# A nanobody against a Streptomyces anti-sigma B factor antagonist

The binder covers a largely helical surface on an anti-sigma B factor antagonist from an unclassified Streptomyces, where arginines sit beside leucine and tyrosine side chains. All structures here are predictions, and the outcomes are computed from them rather than measured.

Target sequence: MTATPHPHQHQHSPSDERHAAVVTRTDDGDTVTIVVGGRLEWDDAALTVQLSDVDRVTIVDLRELTWADSALLNALLHAQRQLRRTDGHLILRGPLQPVVRRLFDLTGTASYFTFAEAGEDD

Starting nanobody: QVQLVESGGGLVQAGGSLRLSCAASRSISNVDSMGWYRQAPGKQRELVADIINDRFLLYADSVKGRFTIARDNAKNTAYLQMNSLKPEDTAVYYCNAGRVNSPGEQLWGQGTQVTVSS

A model of the two together, with the target as the first chain:
């Protein structure tokens, strides 16, 4: 916790079992990897914040995501289109859990993204 | 060979309006999205608006409520209506077209200058 906490920020608590999303970012110089786990609700800006300044090959790892709604799609599409400014591109890492896969199927948006599966990290 | 031609830029006073057009030289099969990016001097190019398959409309936060993107598929043309213009909207505006999931196959226009005076 910082010495000057921001009064408007929601604190992320490990004990909040209402399934707040966990979003972590790793940058290895050539590739940004963002891992999303838990439940990504429409009012959770964590993924959008982590995607806001990407400018190179970006992997969004969705394997631990257990729930999402159309706000996930909006965040991913916005990031993918923003990456065109730098010739970067977005890769979604699966396999997807069933409810998340259904979101892409029902919206017809799976073909809008490049998917990679587990085991391609090697 | 497909070319993108931008038009509609110019000088306008703050609070005014401009309409940008981006016409493709012929029908673009395999093009799912058309959109607009802008670059001000000393800044990185940024996404302004994009329309994907006539289904998804994306806007930068800085232009929401002021700019509207539309596409006329019969004319292979995208439009950006810019209202309530501000000096910070001053930039070169570039049209982009391509498949949503093919970053290496993007077409870019030459850019059109928009200048908003206070």
């Amino acid at each position: 916790m910082t010495a000057t906490p921001h009064p408007h920020q929601h604190q992320h608590s490990p004990s909040d079992e209402r399934h707040a999303a966990v979003v972590t970012r790793t940058d290895d110089g050539d590739t940004v990897t963002i891992v999303v786990g838990g439940r990504l609700e429409w009012d959770d800006a964590a993924l959008t914040v982590q995607l806001s300044d990407v400018d190179r090959v970006t992997i969004v790892d969705l394997r631990e995501l257990t729930w999402a709604d159309s706000a996930l799609l909006n965040a991913l599409l916005h990031a993918q289109r923003q990456l065109r400014r730098t010739d970067g591109h977005l890769i979604l890492r699966g396999p997807l859990q069933p409810v998340v896969r259904r979101l892409f199927d029902l919206t017809g948006t799976a073909s809008y993204f490049t998917f990679a599966e587990a085991g391609e990290d090697d | 060979q497909v070319q993108l031609v931008e038009s509609g830029g110019g000088l306008v006073q703050a609070g005014g309006s401009l309409r940008l057009s981006c016409a493709a030289s012929r029908s673009i099969s395999n093009v799912d999205s058309m959109g607009w990016y802008r670059q001000a001097p000393g800044k990185q190019r940024e996404l302004v608006a994009d329309i994907i398959n006539d289904r998804f409309l994306l806007y930068a936060d800085s232009v929401k409520g002021r700019f509207t993107i539309a596409r006329d598929n019969a004319k292979n043309t995208a439009y950006l209506q810019m209202n309530s213009l501000k000096p910070e909207d001053t930039a070169v505006y570039y049209c982009n077209a391509g498949r949503v999931n093919s970053p290496g196959e993007q077409l870019w226009g030459q850019g059109t200058q928009v200048t908003v005076s206070s």

Numbering is sequential along each chain and follows no antibody scheme. Every mutation is in the binder, and each step is made on the running best and compared with it.

## Step 1

Q: Binder D50 forms a salt bridge with target R81, F56 packs against target L77, T109 and Y112, and G98 grazes target R84. What do D50S, F56Q and G98S do?

A: The variant comes out far behind in the prediction, with no reliable pose. Losing both a charge pair and an aromatic ring is a plausible cause.

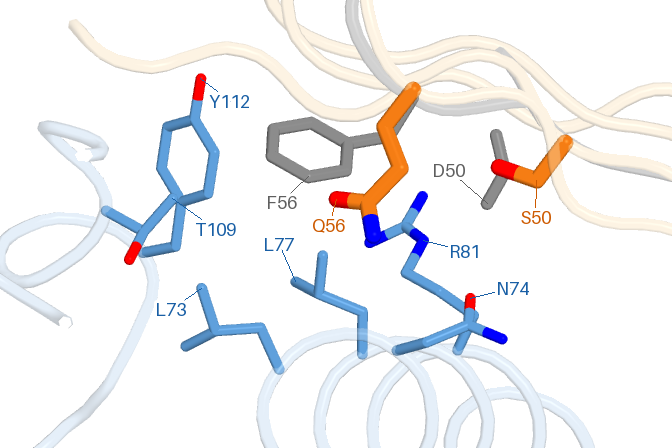
F56Q and D50S on the earlier pose near target L77, R81 and Y112, with old side chains gray, new ones orange and target residues blue. Only one of the repeated predictions is pictured each time, with dashes for its possible hydrogen bonds; the text goes by what most predictions agree on, which may be fewer bonds.

## Step 2

Q: Binder D50 pairs with target R81, Y59 brushes target H78, and P103 rests on target H89. How do D50E, Y59R and P103A fare?

A: They fall far behind, and the prediction finds no settled pose. Glutamate keeps the charge but may overreach, though the other mutations could be responsible.

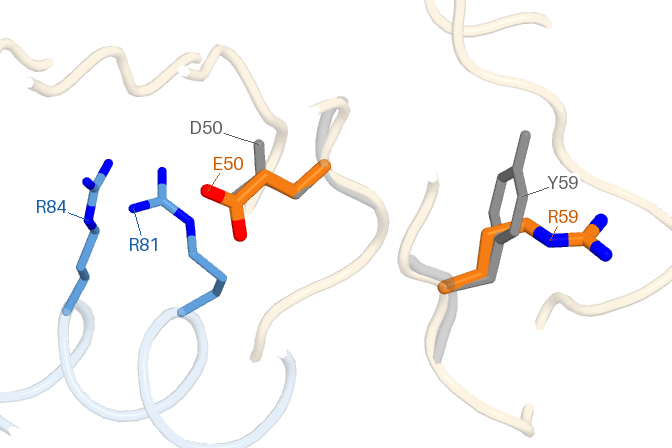
D50E and Y59R on the earlier pose, with target R81 and R84.

## Step 3

Q: Binder S33 hydrogen-bonds to target R81 and R84, while Y59 and G98 skim target H78 and R84, respectively. What follows from S33P, Y59F and G98R?

A: The prediction puts this variant far behind and cannot place it reliably. Proline removes the hydroxyl, and the added arginine may repel the target's own.

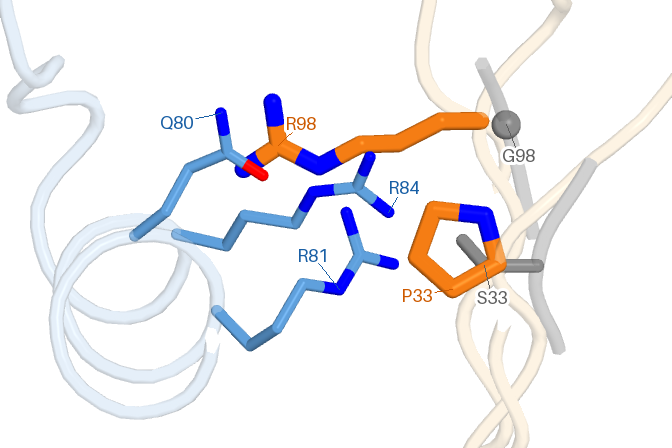
G98R and S33P on the earlier pose, with target Q80, R81 and R84.

## Step 4

Q: Binder S33 bonds to target R81 and R84, Y59 grazes target H78, and V100 contacts target R84 and Y112. What about S33N, Y59W and V100I?

A: This set comes out behind in the prediction, without a dependable pose. All three side chains grow, so crowding is possible. The starting design remains the running best.

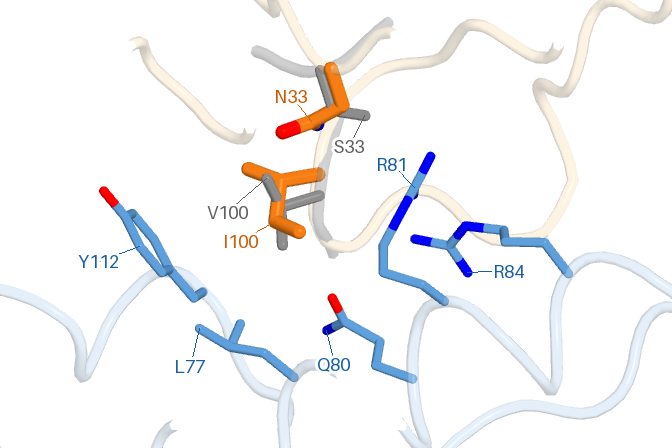
V100I and S33N, with target R81, R84 and Y112.

## Step 5

Q: Binder N53, in CDR2, hydrogen-bonds to target Y112. What does N53D do alone?

A: It comes out ahead in the prediction and is carried forward. D53 keeps the bond and now packs against Y112. Binder N96 gains a bond to target R81, and binder V100 engages target Q80. A closer fit against the tyrosine may explain the gain.

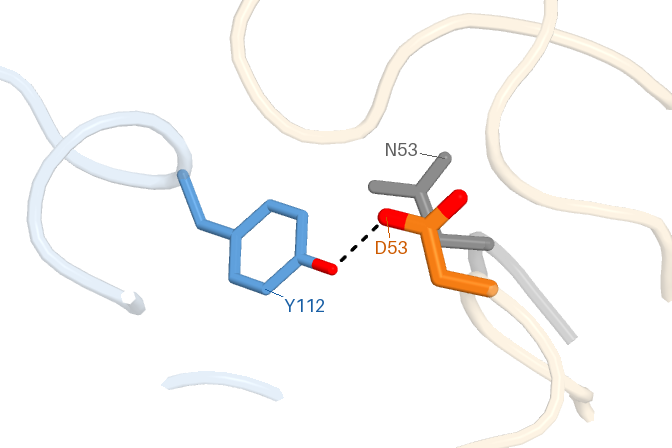
N53D beside target Y112.

## Step 6

Q: Binder G35, in CDR1, only brushes target R81. What happens with G35S?

A: The variant lands behind in the prediction. S35 makes no lasting target contact. Binder Q44 gains a bond to target R85, but binder I52, L58 and N96 lose contacts with R81. Even a small side chain here seems to disturb the residues around that arginine.

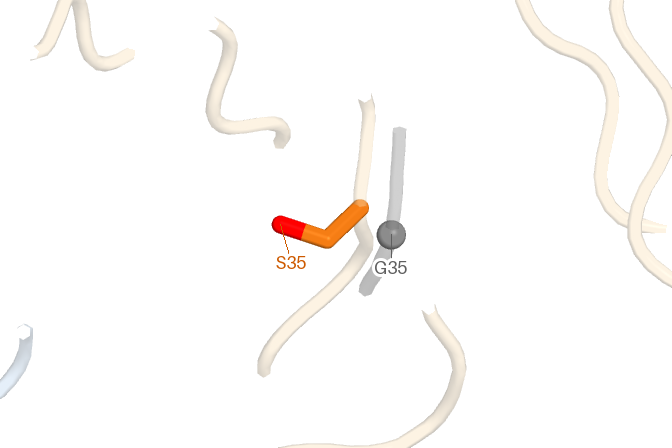
G35S, with no target residue near enough to draw.

## Step 7

Q: Binder D50 pairs with target R81, F56 lies against target L77, T109 and Y112, and N101 bonds to target F113 and T114. How do D50E, F56Y and N101G compare?

A: They trail far behind in the prediction, with no trustworthy pose. Three interface residues change together, so the blame cannot be assigned.

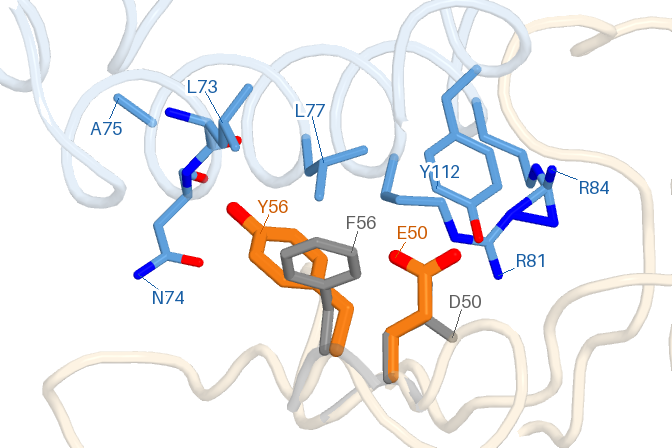
F56Y and D50E on the earlier pose, with target L77, R81 and Y112.

## Step 8

Q: Binder F56 covers target L77, T109 and Y112, G98 grazes target R84, and Q106 bonds to R84. What comes of F56I, G98P and Q106Y?

A: The prediction leaves them far behind, with the pose unresolved. The missing ring may matter, as may a proline constraining CDR3.

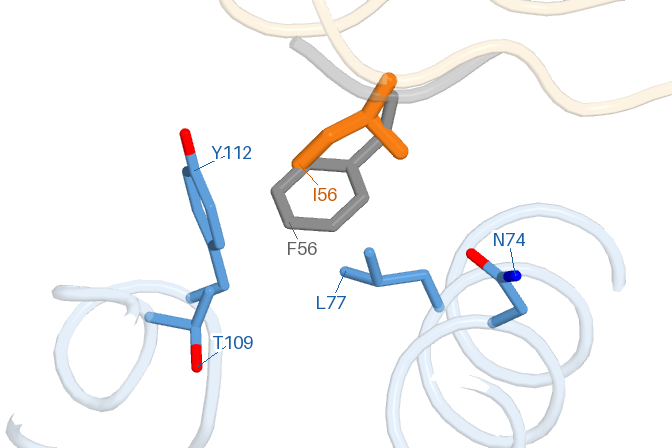
F56I on the earlier pose, with target N74, L77, T109 and Y112.

## Step 9

Q: Binder D50 pairs with target R81, D53 bonds to target Y112, and F56 packs around target L77. Where do D50E, D53K and F56I land?

A: They come out far behind in the prediction, lacking a reliable pose. Lysine may be unwelcome near an arginine-rich surface, but its effect is not isolated.

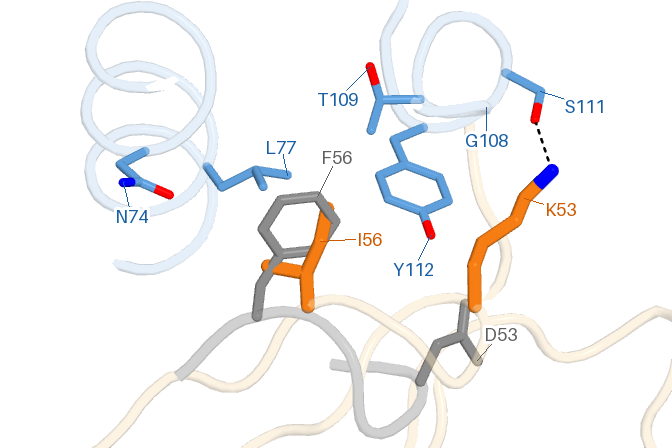
F56I and D53K on the earlier pose, with target L77, T109 and Y112.

## Step 10

Q: Binder D32 grazes target Y112, S33 bonds to target R81, and S102 has no stable contact. What do D32E, S33G and S102D bring?

A: The variant moves ahead in the prediction, and all three are carried forward. E32 packs against Y112, while G33 and D102 brush R81 and R84, respectively. The pose shifts: binder D50 gains target H78, binder Y37 trades its bond to the R81 backbone for one to target R85, and binder L47 loses contacts. Glutamate's extra reach may help, but no mutation earns the credit alone.

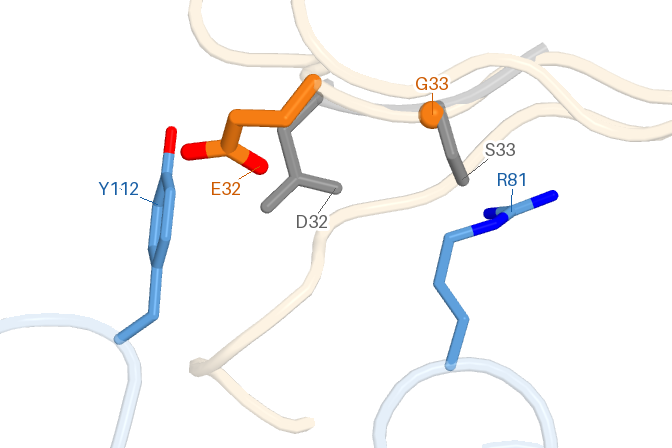
S33G and D32E near target R81 and Y112, with the old binder laid onto the new pose.

## Step 11

Q: Binder G33 lightly touches target R81. What is the effect of G33E?

A: It comes out about level in the prediction and is not kept. E33 forms salt bridges with target R81 and R84, but the pose shifts. Binder I52 and F56 gain packing on target Y112 while E32 loses it, and binder Y37 lets go of target R85. The gains and losses appear to cancel.

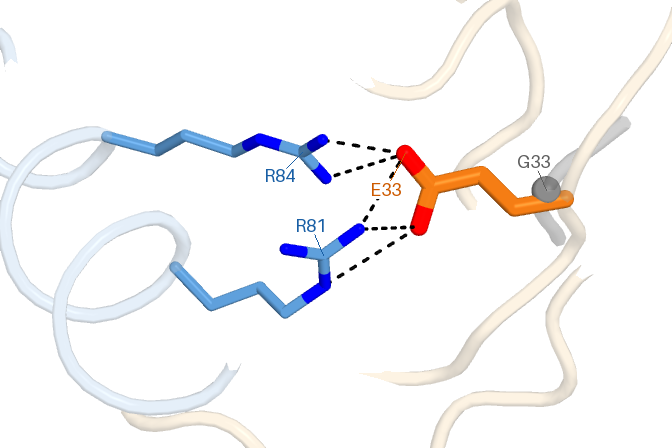
G33E near target R81 and R84, with the old binder laid onto the new pose.

## Step 12

Q: Binder D50 holds target H78 and R81, I51 grazes H78, and N96 bonds to target R81 and R85. How do D50I, I51V and N96T fare?

A: They drop far behind in the prediction, with no clear pose. Isoleucine cannot form the salt bridge, and threonine may be too short to replace N96's bonds.

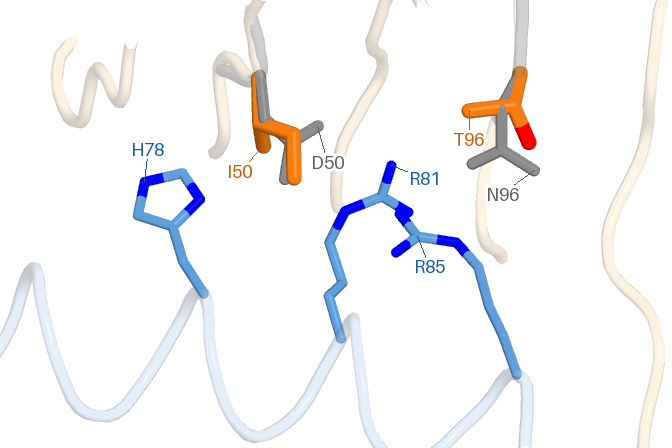
D50I and N96T on the earlier pose, with target H78, R81 and R85.

## Step 13

Q: Binder F56 now packs against target L73, N74, L77 and T109, and its backbone bonds to target H78. What does F56I do alone?

A: The prediction places it far behind and yields no reliable pose. Being hydrophobic is apparently not enough: a branched side chain probably cannot cover this patch as the flat ring does.

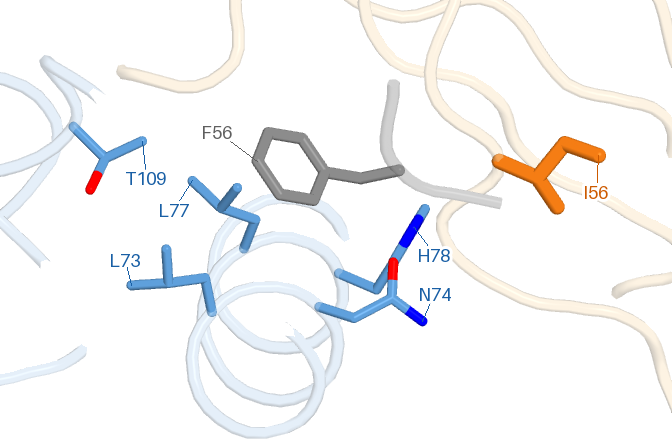
F56I on the earlier pose, with target L73, N74, L77, H78 and T109.

## Step 14

Q: Binder G33 brushes target R81, D53 bonds to target Y112, and R55 bonds to the backbone of target T107. What results from G33A, D53F and R55Q?

A: The trio comes out ahead in the prediction and joins the running best. A33 packs against R81, F53 spans target L77 and Y112, and Q55 has no lasting contact. Binder E32 gains a bond to Y112, and binder P103 packs on target R84. Added nonpolar contact plausibly outweighs the lost hydrogen bonds.

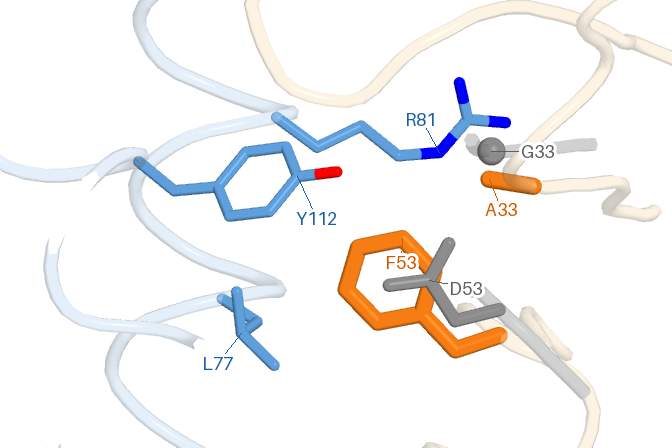
D53F and G33A, with target L77, R81 and Y112.

## Step 15

Q: Binder F53 lies against target L77 and Y112. How does F53L compare?

A: Leucine comes out behind in the prediction. It keeps Y112 but loses L77, suggesting that the ring's value lies in reaching both.

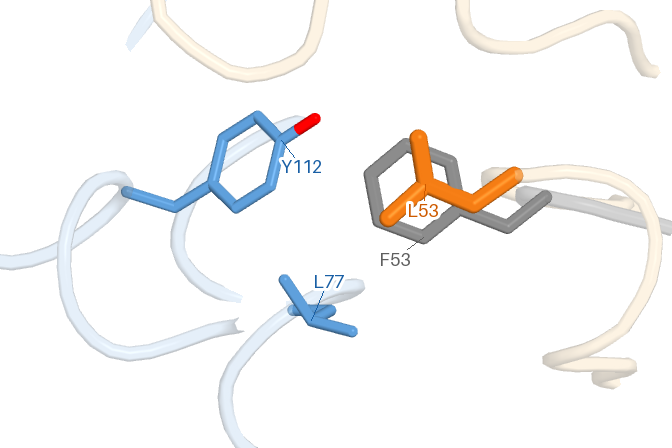
F53L, with target L77 and Y112.

## Step 16

Q: Binder E32 bonds to and packs on target Y112, A33 rests on target R81, and Q55 has no stable contact. What do E32D, A33S and Q55R do?

A: The variant finishes far behind in the prediction, without a settled pose. All three restore starting residues, so F53 seems to depend on its surroundings, though which reversal matters is unknown.

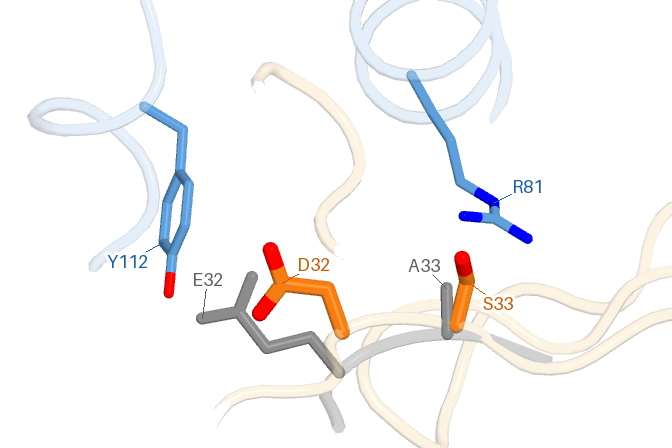
A33S and E32D on the earlier pose, with target R81 and Y112.

## What the target favors

The best design overall comes from step 14 and carries D32E, S33A, N53F, R55Q and S102D. It comes out far ahead of the start in the prediction, with a confidently modelled interface.

Final nanobody: QVQLVESGGGLVQAGGSLRLSCAASRSISNVEAMGWYRQAPGKQRELVADIIFDQFLLYADSVKGRFTIARDNAKNTAYLQMNSLKPEDTAVYYCNAGRVNDPGEQLWGQGTQVTVSS

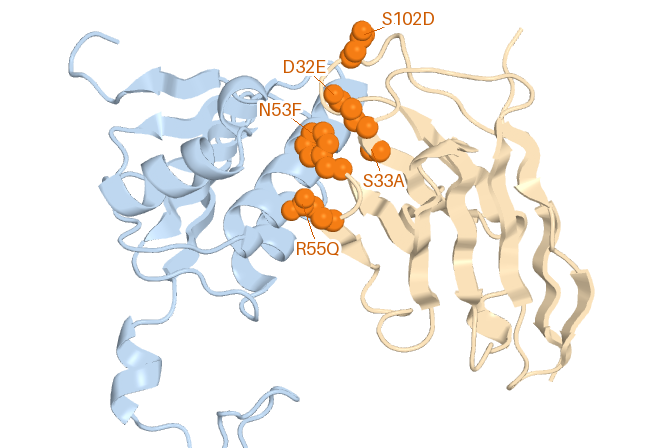
The final complex, with the target pale blue, the binder pale orange and side chains that differ from the start as orange spheres.

The predictions favor phenylalanine at binder positions 53 and 56, covering target L73, N74, L77 and Y112, with the binder's E32 and CDR3 residues V100 and N101 also meeting Y112. Single mutations support both rings.

They also favor polar partners for the target's H78, R81 and R85: binder D50 holds the first two, N96 bonds to both arginines, and Y37 bonds to R85. Every variant replacing D50 falls far behind, even with glutamate, although each carries other mutations. Alanine fits at binder position 33, where glutamate's extra salt bridges bring no predicted gain over glycine.

The changes to avoid, on these predictions, are aliphatic replacements for either ring, serine in place of binder G35, and, less certainly, any loss of D50.